# Reading a minibinder's interface with an SLH domain-containing protein

The target is an SLH domain-containing protein from Bacillus.

Target sequence: MKKKILKVATALTIMGGIGLSAQGTTANAEVAVKQQQAAPVTFKDVPAGHWSYEAIQTLAEHEIMLGYGNGVFGFGHNVTREQVAALIYRALDLDEEFGEDEVLESPYNDIVDDNSTMFPFEVLAVTELGIFTGDENGNFRPKATLTRAEMAQVLTRAFGLKVQGPAGFKDVPKGHWAENAINAVGSNGISVGDGKGNFAPNMKVTREQYAQFLFNSMFK

Starting binder sequence: MSVIERFKEEYLGKEKFKTKKEAKEVLKKGLKENKDKDGKGKRYVIFKFTKDGDHEFLDIRPRRDRR

Predicted complex (target, then binder):
């Protein structure tokens, strides 16, 4: 299992990758726009004073979560599975883990070429590392959104989180399929739920919620 | 003819491998042997491995930074 290596590489690689520019091919539209606007790291659609502001700002400064261009973060949009895969790939600085020429297996029926997803290499890379798996039909579903329970599972795998104690969320029954991952993110301070003892495992994750989860995973 | 086109012509649907390790080794060798003169940029190959231990080459792509 590569989890121990991932955790160590993640800590060192994230620190080493903070200064790196995003790599682009076709002008890297998002990065190219940011290069012309390097001074501002604010987004037009992120409300001033919102609780996610620091996380969003920090991830943008580390070139992990760069938004959609033209100062737009995508606030309030639900993250898709392909976006989560790409952002985890950047957060873990996985470019340092893969060579010049790579051969990757697709175990998925719906990821078969460059047009299957916006992020074919990243999806297959995080799959090889065990961070993502397919559904019961063998599909990745790149355009599907994630629930908070699914996000807990992905973060637990990506960052090698271990349960530090029960999280005590009253809406997560014993035996829930994501119970261990929810306890891991809760007991490691990555998610505090709604502050009233609920985790909301079936709610979809927005981009700003994902930014906060990723920030907490990387820097807490 | 591009590196991608040459590799597809040589390997698409033509080889089956018994293990993932064997597949990776052969396809990596194929990538090295199909270098462009300007040989810049990272590349990757996608393959699928079946439950019966058979597999096929599916695609070859330049490794690109996408948003």

All structures and binding changes here come from a computational model that evaluates predicted interfaces, and none is measured.

## The binder's two strands

Trial 1. What follows from mutating F to K at position 49, in the binder's first strand?

Prediction: Binding is predicted to improve, and the mutation is carried forward. Both side chains only graze target E105. Elsewhere, binder H55 gains a hydrogen bond to E105, while binder R43 loses a backbone hydrogen bond with target E100. A positive charge may suit this acidic neighborhood better than an aromatic ring, although K49 forms no salt bridge.

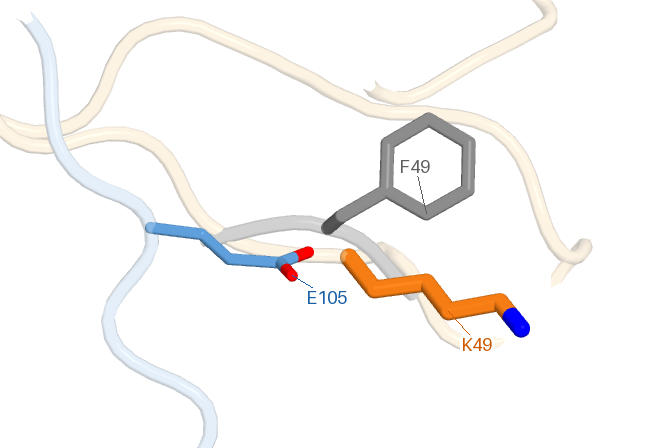
F to K at position 49 beside target E105, with the old side chain gray, the new one orange and the target blue. In every panel, a dashed line is a polar contact in that particular model; the text counts only contacts that most of the models share.

Trial 2. How does L to V at position 58, in the second strand, fare?

Prediction: The calculation finds little difference, so L58 stays. Either residue rests against target V112, which suggests that the shorter hydrophobic side chain is enough for this contact.

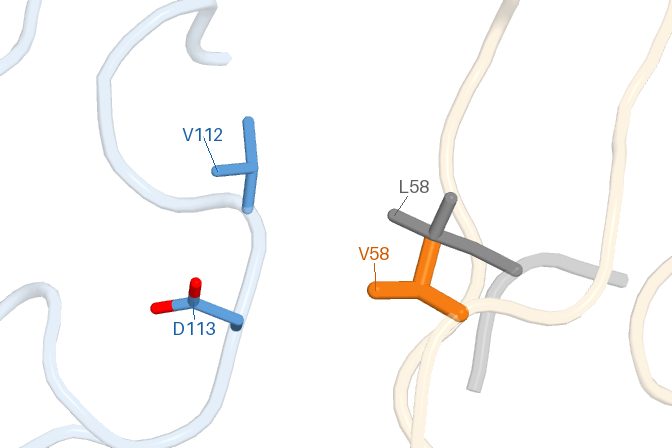
L to V at position 58, with target V112 and D113.

Trial 3. What is the effect of F to W at position 47, in the first strand?

Prediction: It brings a large predicted loss, and F47 is retained. Like F, W lies against target V103, L104 and E105 and makes backbone hydrogen bonds with L104 and S106. However, the binder shifts, and despite some new contacts, its K20 stops packing against target E105 and its K24 loses a salt bridge to target E128. The larger ring probably fits only at the expense of these helix contacts.

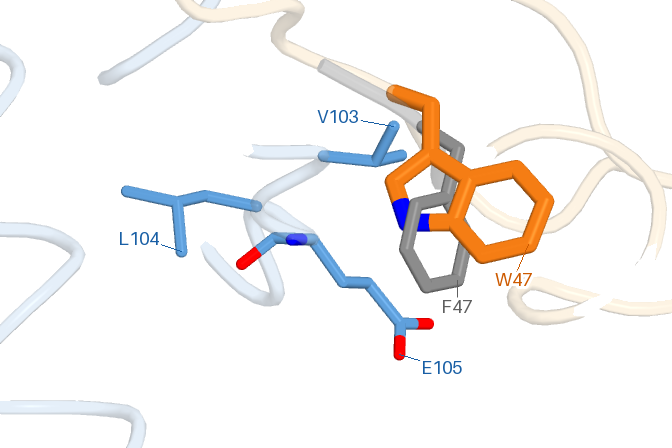
F to W at position 47, with target V103, L104 and E105.

Trial 4. Where does V to L at position 45, in the same strand, lead?

Prediction: The variant is a poorer predicted binder and is set aside. Both residues form backbone hydrogen bonds with target E102 and L104 and touch V103, so the contacts do not explain the loss. One possibility is that V, which branches close to the backbone, better supports the strand shape needed to pair with the target.

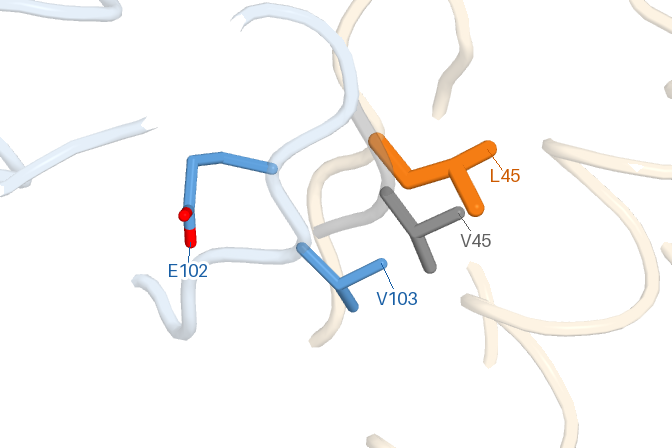
V to L at position 45, with target E102 and V103.

Trial 5. What happens with R to L at position 43, also in the first strand?

Prediction: The calculation favors this mutation, and it joins K49 in the best design so far. R43 was only brushing target E100, D101 and E102. L43 hydrogen-bonds through its backbone to target D101 and pairs with the backbone of E102, though binder K35 loses a salt bridge to target E100. The gain may come from better strand pairing, which here seems to matter more than a positive charge near acidic residues.

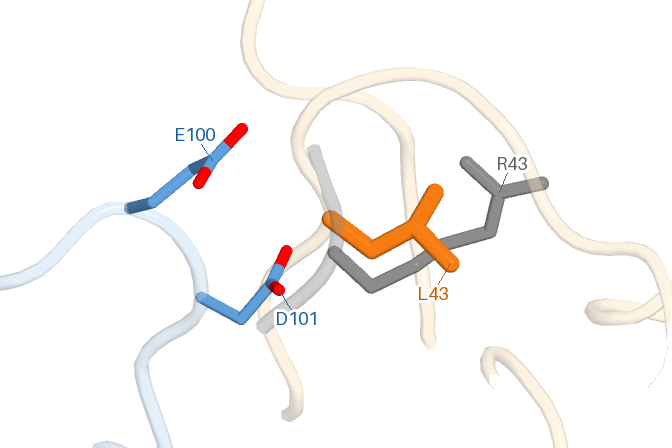
R to L at position 43, with target E100 and D101.

## The helix beside the target strand

Trial 6. How does the design respond to K to A at position 20, in the binder's second helix?

Prediction: Predicted binding is essentially unchanged, and K20 remains. K packs against target E105 and forms a salt bridge with it, whereas A hardly reaches it. The ion pair apparently adds little, perhaps because water solvates the separate charges nearly as well.

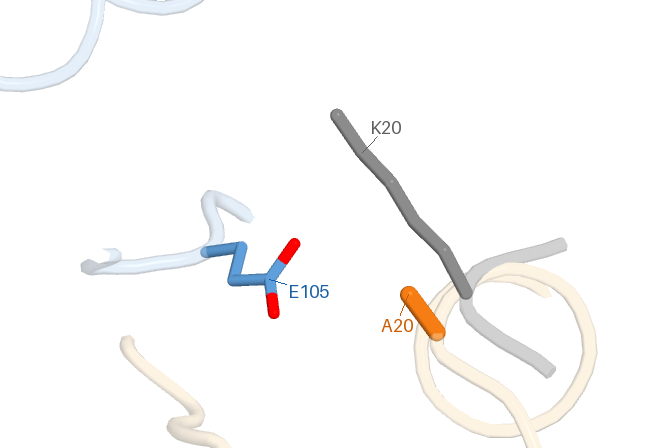
K to A at position 20, with target E105.

Trial 7. What comes of L to H at position 31, farther along that helix?

Prediction: The mutation is strongly disfavored by the calculation and is dropped. L31 sits against target D101, but the model cannot place the variant reliably on the target, so its contacts are unknown. A polar ring might disturb the helix packing that L supports, but that is conjecture.

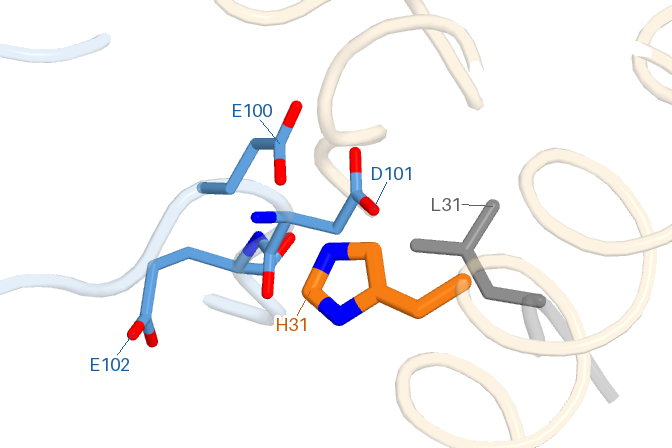
L to H at position 31, with the variant overlaid on the earlier design's pose near target E100, D101 and E102.

## The C-terminal loop and the strands

Trial 8. What does R to K at position 66, in the binder's C-terminal loop, do?

Prediction: There is no clear predicted gain or loss, so R66 stays. R lies against target F119, while K merely skims target R90. Binder R64 gains a hydrogen bond to the backbone of target M118, and binder D59 stops packing against target D113. The loop seems able to trade contacts at little cost.

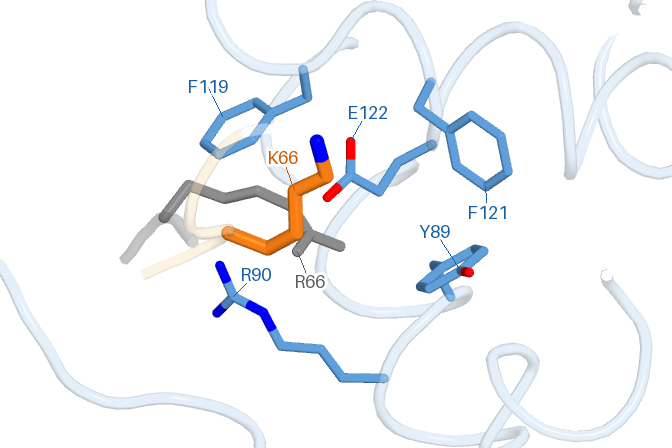
R to K at position 66, with target Y89, R90, F119, F121 and E122.

Trial 9. How does L to I at position 58, in the second strand, compare with the best design so far?

Prediction: The two are computed to be about equal, and L58 is kept. I meets target V112 just as L does. With L, V and I performing alike, this site appears tolerant of different aliphatic shapes.

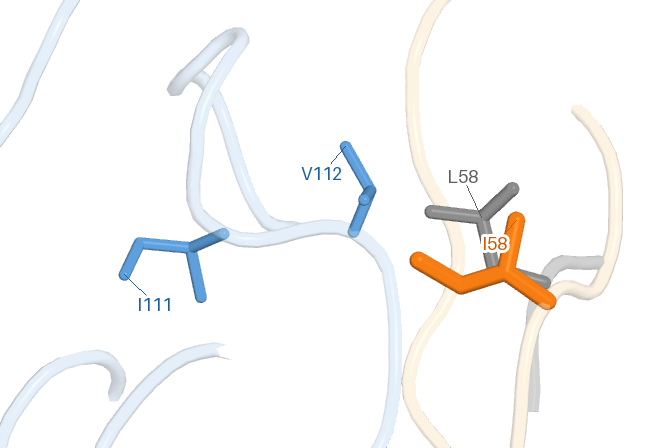
L to I at position 58, with target I111 and V112.

Trial 10. What is the result of V to D at position 45, in the first strand?

Prediction: It is computed to be highly unfavorable, so V45 stays. The backbone bonds to target E102 and L104 persist, as does contact with V103. Binder K35 gains a salt bridge to target E100, but binder Y44 and D59 lose their packing against target P120 and D113, respectively. D is a poor strand former and puts a negative charge against a hydrophobic residue in an acidic stretch, which may explain why it costs more than L.

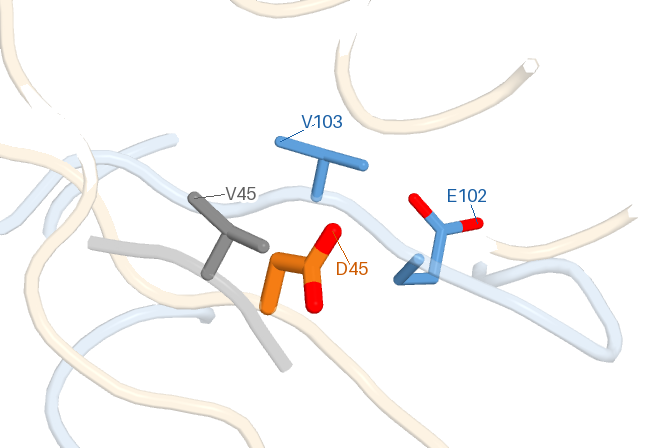
V to D at position 45, with target E102 and V103.

Trial 11. How does R to A at position 61, in the second strand, turn out?

Prediction: The result is a predicted gain, and A61 is carried forward with L43 and K49. R both packs against target D114 and forms a salt bridge with it, while A keeps only the packing. These contacts do not account for the improvement. Holding a long, flexible side chain in place may have cost more than the salt bridge returned.

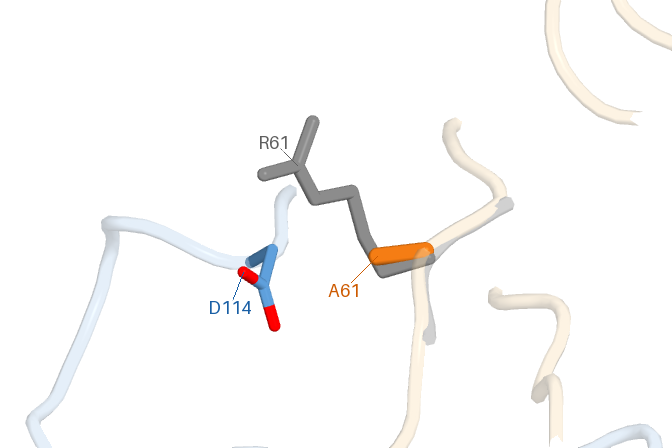
R to A at position 61, with target D114.

## The helix over target V103

Trial 12. What follows from L to A at position 27, in the second helix?

Prediction: This is predicted to impair binding and is not kept. A still touches target V103, but presumably covers less of it than L does. Binder K42 and Y44 gain contacts, while hydrogen bonds disappear between binder H55 and target E105 and between binder R63 and the backbone of target G99.

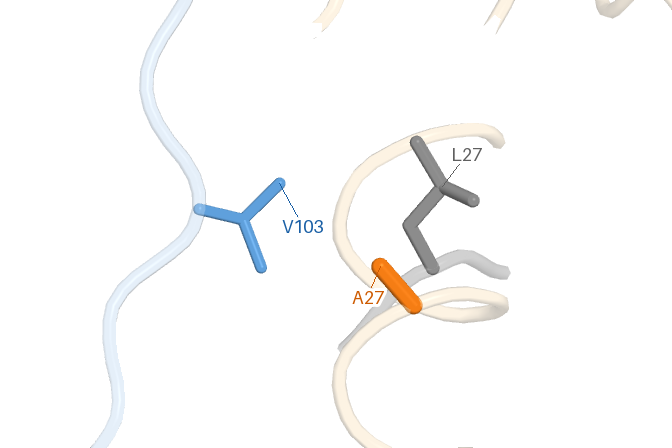
L to A at position 27, with target V103.

Trial 13. What happens with L to F at position 27?

Prediction: The calculation has no real preference, so L27 remains. F also rests on target V103, although binder K48 and H55 lose their hydrogen bonds to target N109 and E105, respectively. Taken with the result for A, this suggests that the position needs hydrophobic bulk more than one exact shape.

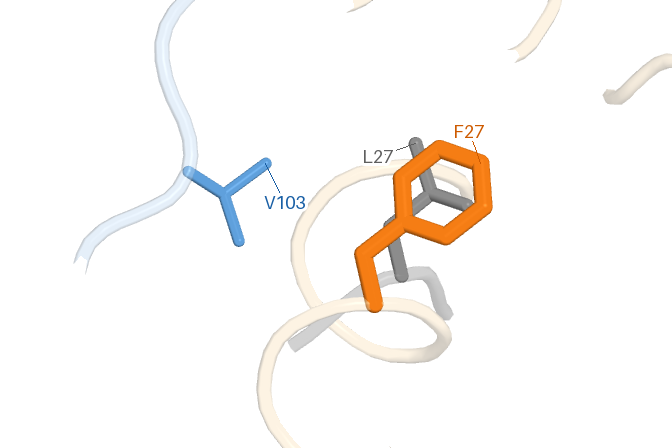
L to F at position 27, with target V103.

## The loop near target F119 and F121

Trial 14. What is the effect of R to W at position 66, in the C-terminal loop?

Prediction: The mutation is computed to be roughly neutral and is not adopted. W keeps the backbone hydrogen bond to target R90 and the contact with F119. It adds packing against target A86, L87, R90 and E122, plus a hydrogen bond to E122. Losses elsewhere, including binder K24 against target V103 and the bond from binder K48 to target N109, may offset this larger footprint.

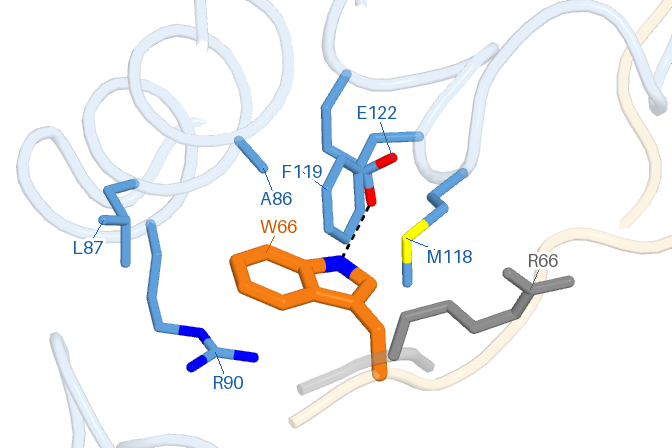
R to W at position 66, with target A86, L87, R90, M118, F119 and E122.

Trial 15. How does R to V at position 63, in the same loop, fare?

Prediction: Predicted binding holds about level, and R63 stays. V keeps the contact with target F121 but gives up a salt bridge to D95 and hydrogen bonds to Y89 and the backbones of G99 and E100. Binder K42 may compensate, as it now bonds to the backbone of target F98 and packs against target G99 and F121.

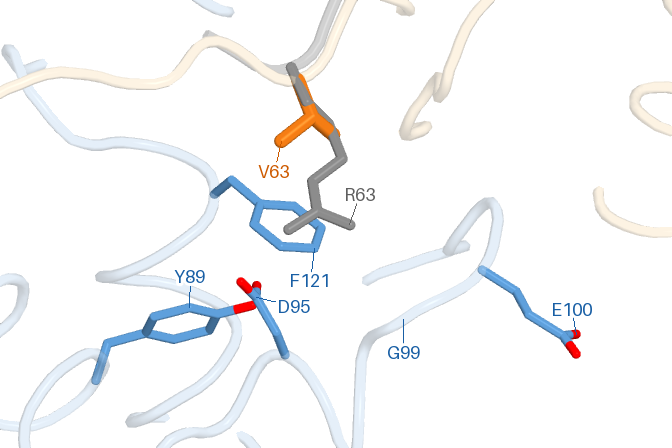
R to V at position 63, with target Y89, D95, G99, E100 and F121.

## The interface as a whole

The best design overall combines F to K at position 49, R to L at position 43 and R to A at position 61. It is a far better predicted binder than the start, and its interface is modelled with confidence.

Final binder sequence: MSVIERFKEEYLGKEKFKTKKEAKEVLKKGLKENKDKDGKGKLYVIFKKTKDGDHEFLDIAPRRDRR

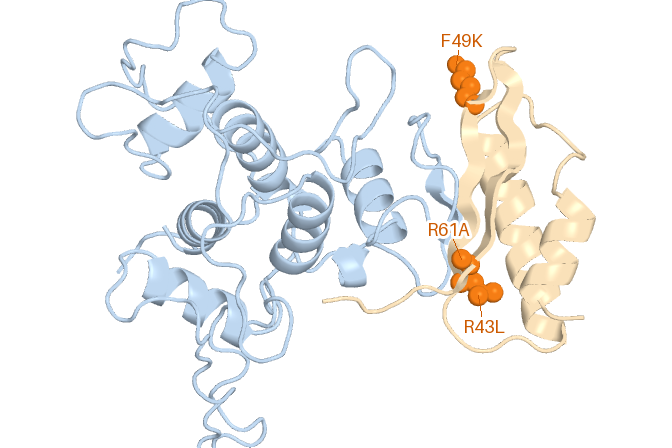
The whole final complex, with the target pale blue, the binder pale orange and the mutated side chains L43, K49 and A61 as orange spheres.

The predictions favor a binder whose first strand pairs, backbone to backbone, with the target from E102 to S106. Binder positions 43, 45 and 47 carry that pairing and, among the residues tried, do best with L, V and F, respectively. The helix alongside benefits from a sizable hydrophobic residue at position 27, either L or F, over target V103, and from keeping L at position 31.

Around this core, the calculation prefers K to F at position 49, near target E105, and A to R at position 61, against target D114. Position 58 accepts L, V or I against target V112. Positions 20, 63 and 66 tolerate the replacements tried, so an extra salt bridge or a broader contact does not by itself bring a predicted gain.

The predictions argue most strongly against a larger ring at position 47, a negative charge at position 45 and H at position 31. They also disfavor lengthening position 45 to L or trimming position 27 to A.